Interviewer: The target is a bacterial four helix bundle protein: MQSLGNILKTKTVDKNKYIFREFQDYGVRLAEDLGDLAHKSLYIRLAKTVDRQILEQCKRFVIDSNANNKGALFMWKMKQLHQKVHNT

The starting nanobody, numbered sequentially, is: QVQLVETGGGLVQPGGSLRLSCTASGFDFIVLSENWVRQAPGKGLEWLSSINAFDGKKLYADSVKGRFTISRDNAKNTLYLQMNSLQPDDTAVYFCAKETFTDSLEWITYWGQGTQVTVSS

This is the structural model for those sequences.
Amino acid sequence: MQSLGNILKTKTVDKNKYIFREFQDYGVRLAEDLGDLAHKSLYIRLAKTVDRQILEQCKRFVIDSNANNKGALFMWKMKQLHQKVHNT
Amino acid sequence: QVQLVETGGGLVQPGGSLRLSCTASGFDFIVLSENWVRQAPGKGLEWLSSINAFDGKKLYADSVKGRFTISRDNAKNTLYLQMNSLQPDDTAVYFCAKETFTDSLEWITYWGQGTQVTVSS
């Protein structure tokens, strides 16, 4: 069975170009906002695969924090939310 | 390729001290926590201490509070465990473990091979 991402890639031409640029732009901006551009490609993959509402929730939690490593806090918060969904 | 290597174990007399080191190498993963865990002969795993990666908060099991100190050196990518006032029941294999978020979008804990600490007269 193909993944959702693969199915989308095989069925559209012009929309895939716009969709690809959108999550790339979002992922880069997220990495910048968290001060974690060293992991830029990871944030682009997150933008492609994770519900945008979850990413925004985690970003909002983290952006005003005093954490020394906001990228690590972001991933911790995302794990916390992921565990709540799968444990309830 | 991710590798965690513990060093600094050995034989020490009761009341003695050792410092364990854990050096990490491999892919560029986001680390969430760094941990020390031990396994005494014939027993299960016992968590000892952690550092949160995002704020540096340190936690200790009651069994080692006041005797063990966790620390890290970011430049060397090395985690330390300073163990003081060692007693025979501290005899165990000591492991470092890192909770990570990988480029496969998974939370994975990596473990070292362990280092033996023996406290004996």

Designer: Every structure and outcome here is computed, and none is measured.

Interviewer: The first round changes the binder's Asp28 to Tyr, Phe29 to Ser, Phe54 to Trp and Trp107 to Phe. Is that a weaker or stronger partner for the target?

Designer: Stronger, it appears from the prediction, so it becomes the parent sequence. In CDR2, Trp54 still lies against target Ala72, Leu73 and Trp76, and its backbone hydrogen bonds to target Asn69 as well as Asn68. In CDR3, Phe107 rests on target Met75, Met78 and Lys79, giving up a hydrogen bond to Met75 and contact with His82. No single mutation can take the credit.

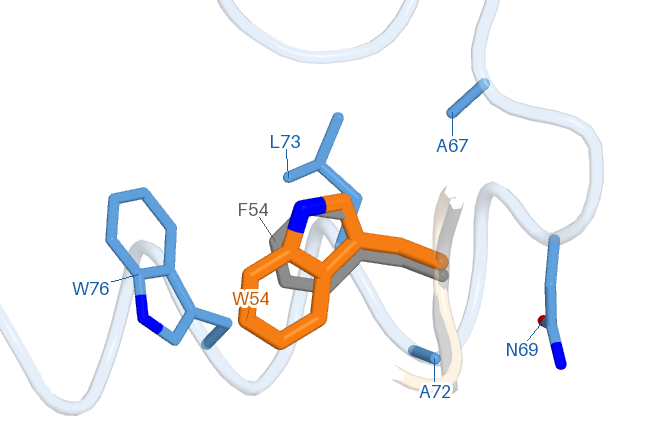
Phe54 to Trp beside target Ala72, Leu73 and Trp76, with the old side chain gray, the new one orange and target residues blue. These views use one predicted model apiece and draw its polar contacts as dashes; the description keeps to bonds found in a majority of the models.

Interviewer: Ala53 to Leu, Phe101 to Ile, Leu105 to Ile and Phe107 to Leu: keep or toss?

Designer: Toss; predicted binding worsens. Residue 101 loses target Leu42, Leu46 and Met78, while 105 moves from target Arg45, Leu46 and Thr49 to Met78, Lys79 and His82. The salt bridge from binder Glu99 to target Lys79 disappears, as do Trp54's backbone hydrogen bonds. The two rings may help hold CDR3 in place.

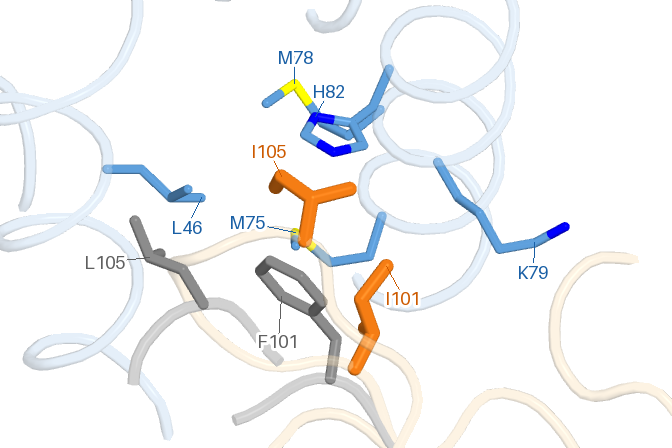
Leu105 to Ile and Phe101 to Ile near target Leu46, Met75, Met78 and Lys79, with the old binder laid onto the new pose.

Interviewer: Would Thr100 to Val with Ile108 to Arg be a gain or a loss for binding?

Designer: A predicted gain, and both carry forward. Neither CDR3 position touches the target consistently, before or after, so the contacts don't explain it.

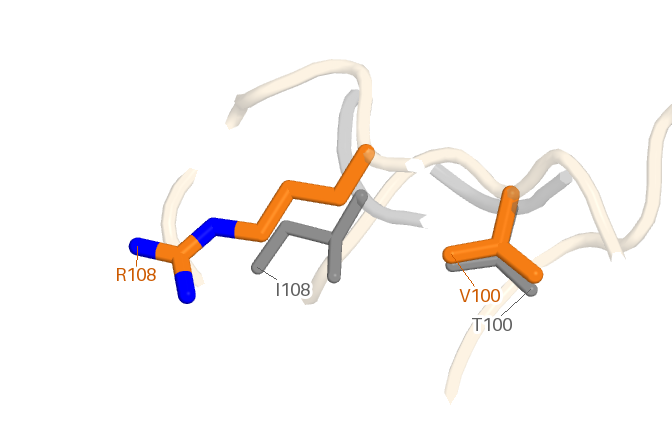
Thr100 to Val and Ile108 to Arg, with no target residue close enough to draw.

Interviewer: Do Ser104 to Gln and Phe107 to Glu make a weaker or stronger partner?

Designer: Much weaker in the prediction, with no reliable placement on the target. Ser104 only grazes target Arg45, but Phe107 covers target Met75 and Met78. A carboxylate probably suits those greasy side chains poorly.

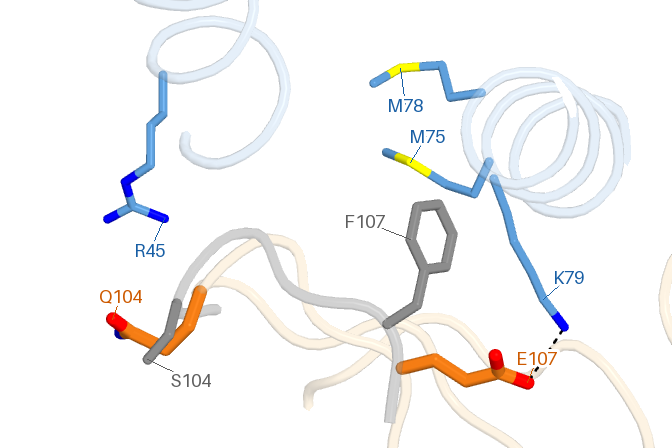
Phe107 to Glu and Ser104 to Gln with target Arg45, Met75, Met78 and Lys79.

Interviewer: Glu99 to Asp and Thr102 to Phe: keep or toss?

Designer: Toss; modelled binding worsens sharply, and the pose is uncertain. Aspartate keeps the charge but is one carbon shorter, so it may not reach target Lys79. A bulky ring at 102, where threonine just brushes target Leu42, could also interfere.

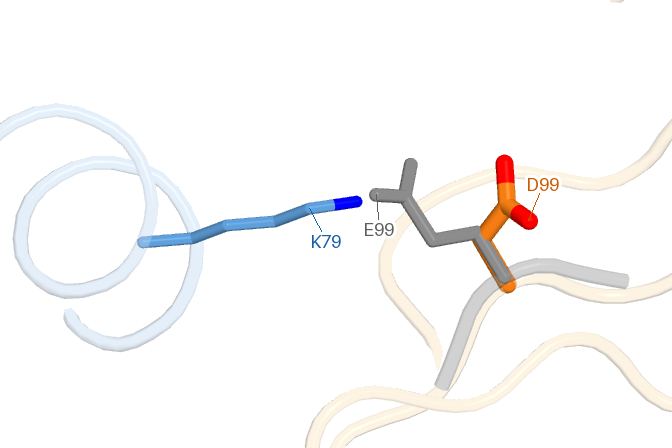
Glu99 to Asp beside target Lys79.

Interviewer: Would Tyr28 to Ser, Trp54 to Phe, Lys57 to Ser and Asp103 to Leu be a gain or a loss?

Designer: A computed loss, which the contacts leave unexplained. Phe54 keeps tryptophan's partners, and Leu103 retains the backbone hydrogen bond to target Arg45 while adding contact with target Leu42. Positions 28 and 57 make little or no contact.

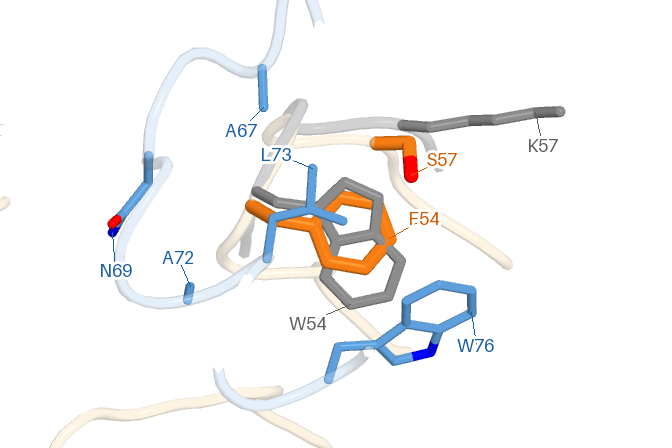
Trp54 to Phe and Lys57 to Ser with target Asn69, Ala72, Leu73 and Trp76.

Interviewer: Is the variant with Ile30 to Ala and Phe107 to Glu weaker or stronger?

Designer: Far weaker, the prediction suggests, and it finds no convincing pose. In CDR1, Ile30 nestles among target His39, Leu42, Ala72 and Met75, a space alanine would likely underfill. But Glu107 also features in an earlier large loss, so alanine's share is unknown.

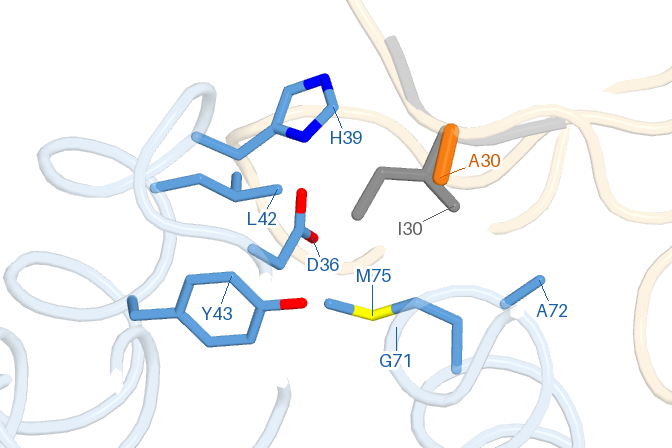
Ile30 to Ala, laid onto the parent's pose, among target His39, Leu42, Ala72 and Met75.

Interviewer: Leu32 to Ile and Leu105 to His: keep or toss?

Designer: Toss; expected binding falls steeply, leaving no trustworthy pose. Leu32 sits on target Met75 and Trp76, and Leu105 on target Leu42, Arg45, Leu46 and Thr49. Branching nearer the backbone at 32, or a polar ring at 105, could spoil that fit.

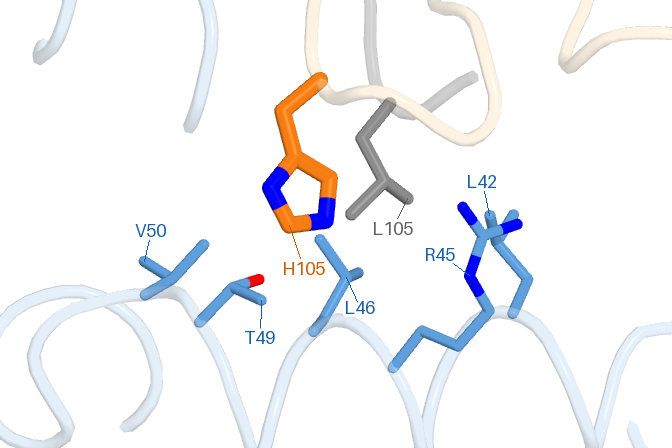
Leu105 to His, laid onto the parent's pose, near target Leu42, Arg45, Leu46 and Thr49.

Interviewer: Would Asn52 to Ser, Trp54 to Tyr, Lys58 to Thr and Phe107 to Trp be a gain or a loss?

Designer: A predicted loss, without a clear cause in the contacts. Tyr54 keeps the same neighbors, 52 and 58 make no lasting contact, and Trp107 regains its hydrogen bond to the backbone of target Met75. An extra hydrogen bond doesn't guarantee improvement.

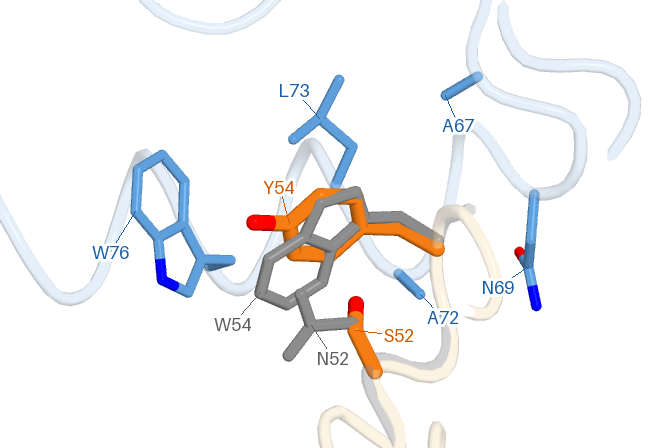
Trp54 to Tyr and Asn52 to Ser with target Asn69, Ala72, Leu73 and Trp76.

Interviewer: Do Thr102 to Asp and Ser104 to Ala give a weaker or stronger partner?

Designer: Stronger, as modelled, and this is the new parent sequence. Asp102 only skims target Leu42, and Ala104 has no stable contact. Elsewhere, binder Tyr28 now lies against target His39 and Leu42 and hydrogen bonds to Ser41. Meanwhile Phe101 lets go of target Leu42, and Leu105 of target Leu46 and Thr49. The benefit may be indirect, through a shift toward CDR1.

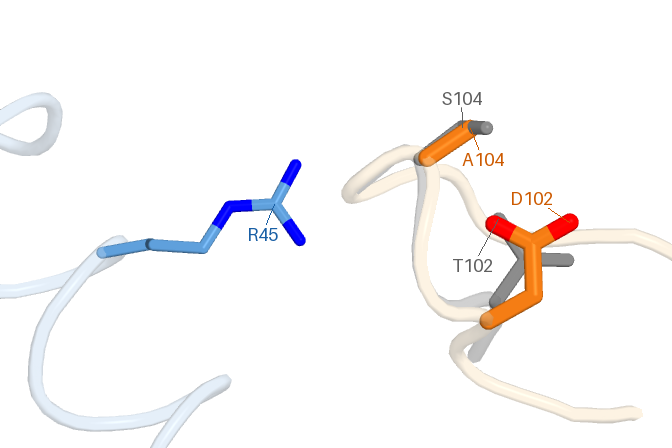
Thr102 to Asp and Ser104 to Ala near target Arg45.

Interviewer: Tyr28 to Asp and Trp54 to Phe, both starting residues: keep or toss?

Designer: Toss; predicted binding is far worse. Asp28 loses the hydrogen bond to target Ser41 and hardly reaches His39 or Leu42. Phe54 keeps its packing and makes backbone hydrogen bonds to target Asn68 and Asn69, which this parent lacks. That points toward position 28, though the smaller ring at 54 may contribute.

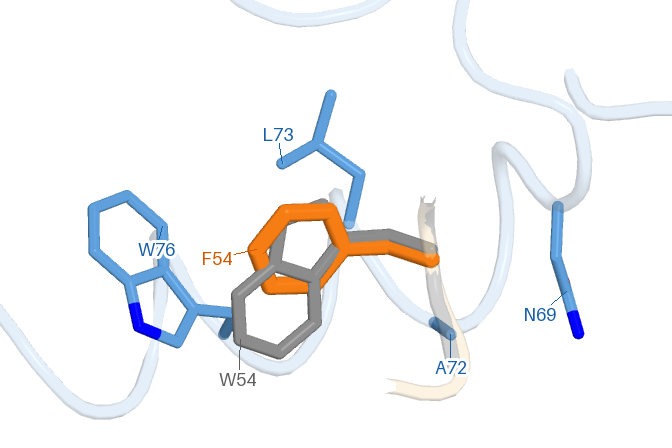
Trp54 to Phe beside target Asn69, Ala72, Leu73 and Trp76.

Interviewer: Would Tyr28 to Phe, Ser29 to Arg, Leu32 to Val and Phe101 to Tyr be a gain or a loss?

Designer: A large computed loss, with the pose unresolved. Phe28 lacks the hydroxyl for bonding to target Ser41, Arg29 adds bulk near target His39, Val32 has less reach, and Tyr101 brings a hydroxyl toward target Leu46, Met75 and Met78. Any of these could matter.

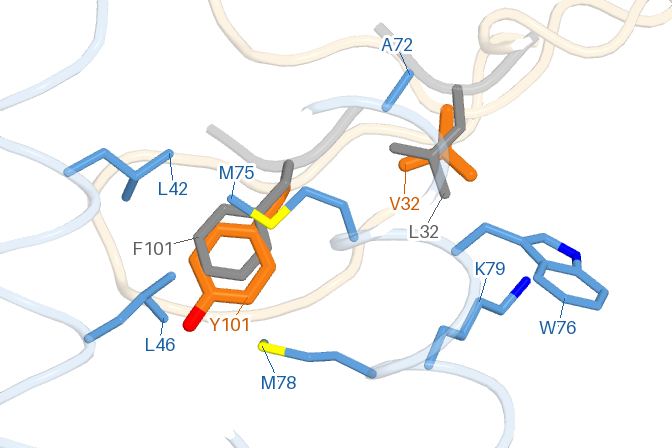
Phe101 to Tyr and Leu32 to Val with target Leu46, Met75, Trp76 and Met78.

Interviewer: Is the variant with Tyr28 to Val and Trp54 to Arg weaker or stronger?

Designer: Much weaker, by prediction, and it can't be placed with confidence. Two interface rings go at once. Valine cannot replace tyrosine's hydrogen bond, and charged arginine seems a poor match for target Ala72, Leu73 and Trp76.

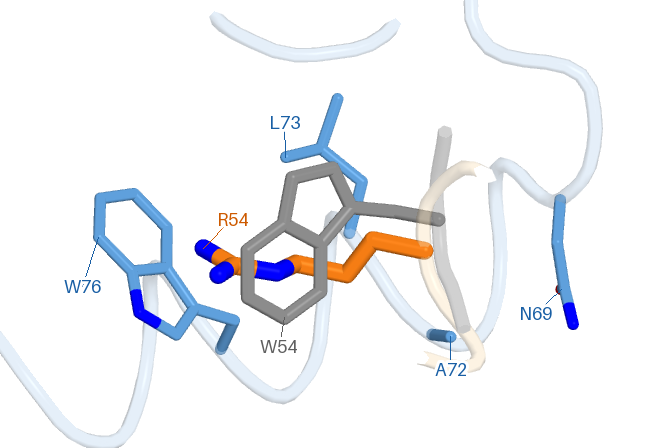
Trp54 to Arg beside target Ala72, Leu73 and Trp76.

Interviewer: Tyr28 to Ser, Ser33 to Ala, Trp54 to Phe and Phe107 to Trp: keep or toss?

Designer: Toss; modelled binding drops heavily. Ser28 keeps only a glancing contact with target His39, and Glu99 loses its salt bridge to target Lys79. Added hydrogen bonds at 54 and 107, and more packing by Leu105, apparently don't compensate.

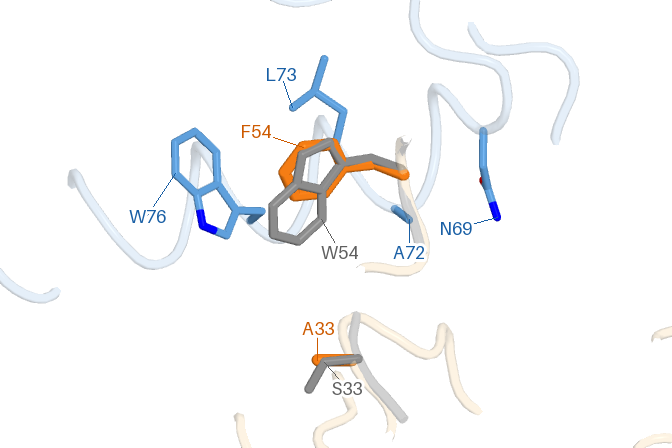
Trp54 to Phe and Ser33 to Ala with target Ala72, Leu73 and Trp76.

Interviewer: Would Val31 to Leu, Leu32 to Val, Asp55 to Phe and Phe107 to Tyr be a gain or a loss?

Designer: A large predicted loss, with no dependable pose to inspect. Val31 and Asp55 contribute little contact in the parent, so the likelier causes are a shorter residue 32 against target Met75 and Trp76, or a hydroxyl at 107 near the target's methionines.

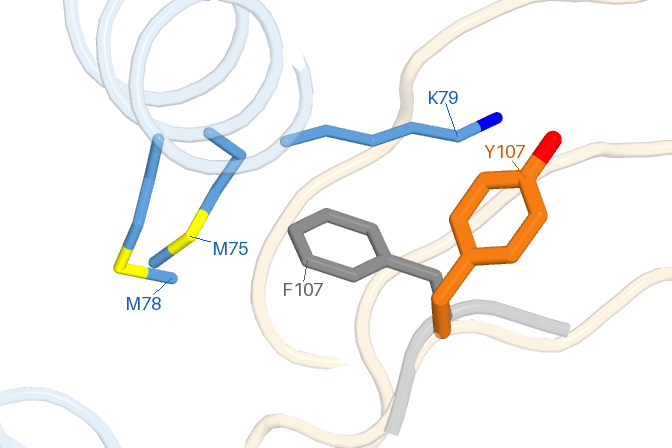
Phe107 to Tyr, laid onto the parent's pose, by target Met75, Met78 and Lys79.

Interviewer: Do Ser29 to Thr and Leu105 to Val make a weaker or stronger partner?

Designer: Weaker, it appears from the model. Thr29 keeps the backbone hydrogen bond to target His39, and Val105 still leans on target Arg45. However, Tyr28 now touches target Ser41 without hydrogen bonding, which may account for the decline.

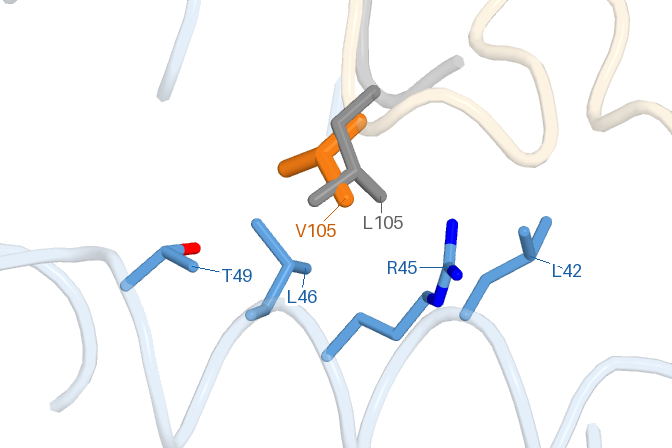
Leu105 to Val near target Leu42, Arg45, Leu46 and Thr49.

Interviewer: Which design is best overall?

Designer: The one from round ten, which also carries the mutations of rounds one and three. Its predicted binding is far better than the starting nanobody's, with moderate confidence in the interface. Its sequence is: QVQLVETGGGLVQPGGSLRLSCTASGFYSIVLSENWVRQAPGKGLEWLSSINAWDGKKLYADSVKGRFTISRDNAKNTLYLQMNSLQPDDTAVYFCAKEVFDDALEFRTYWGQGTQVTVSS

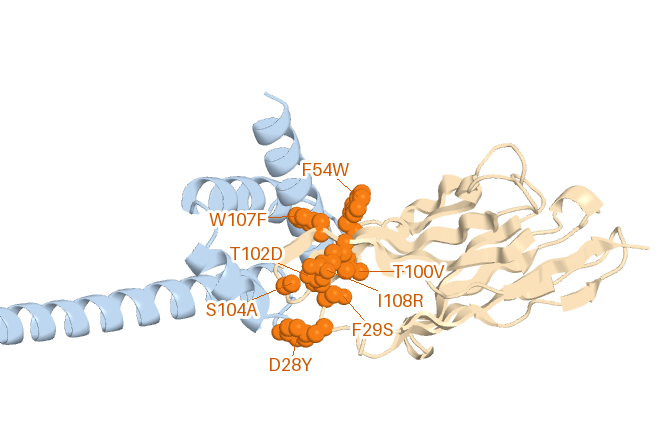
The final complex, with the target pale blue, the binder pale orange and side chains that differ from the start as orange spheres.

Interviewer: What does this target want from a binder?

Designer: The predictions favor nonpolar coverage of its helices: binder Ile30, Leu32, Phe101 and Phe107 around target Met75, and Trp54 against target Ala72, Leu73 and Trp76. They also favor Tyr28, whose ring packs and whose hydroxyl can bond to target Ser41, Glu99 reaching target Lys79, and Leu105 against target Arg45. Binder positions 29 and 103 add backbone hydrogen bonds.

They disfavor charge at 54 or 107, hydroxyls on the CDR3 phenylalanines, and shortening the side chains that pack or form the salt bridge. Since every round combines mutations, each of these preferences remains an inference.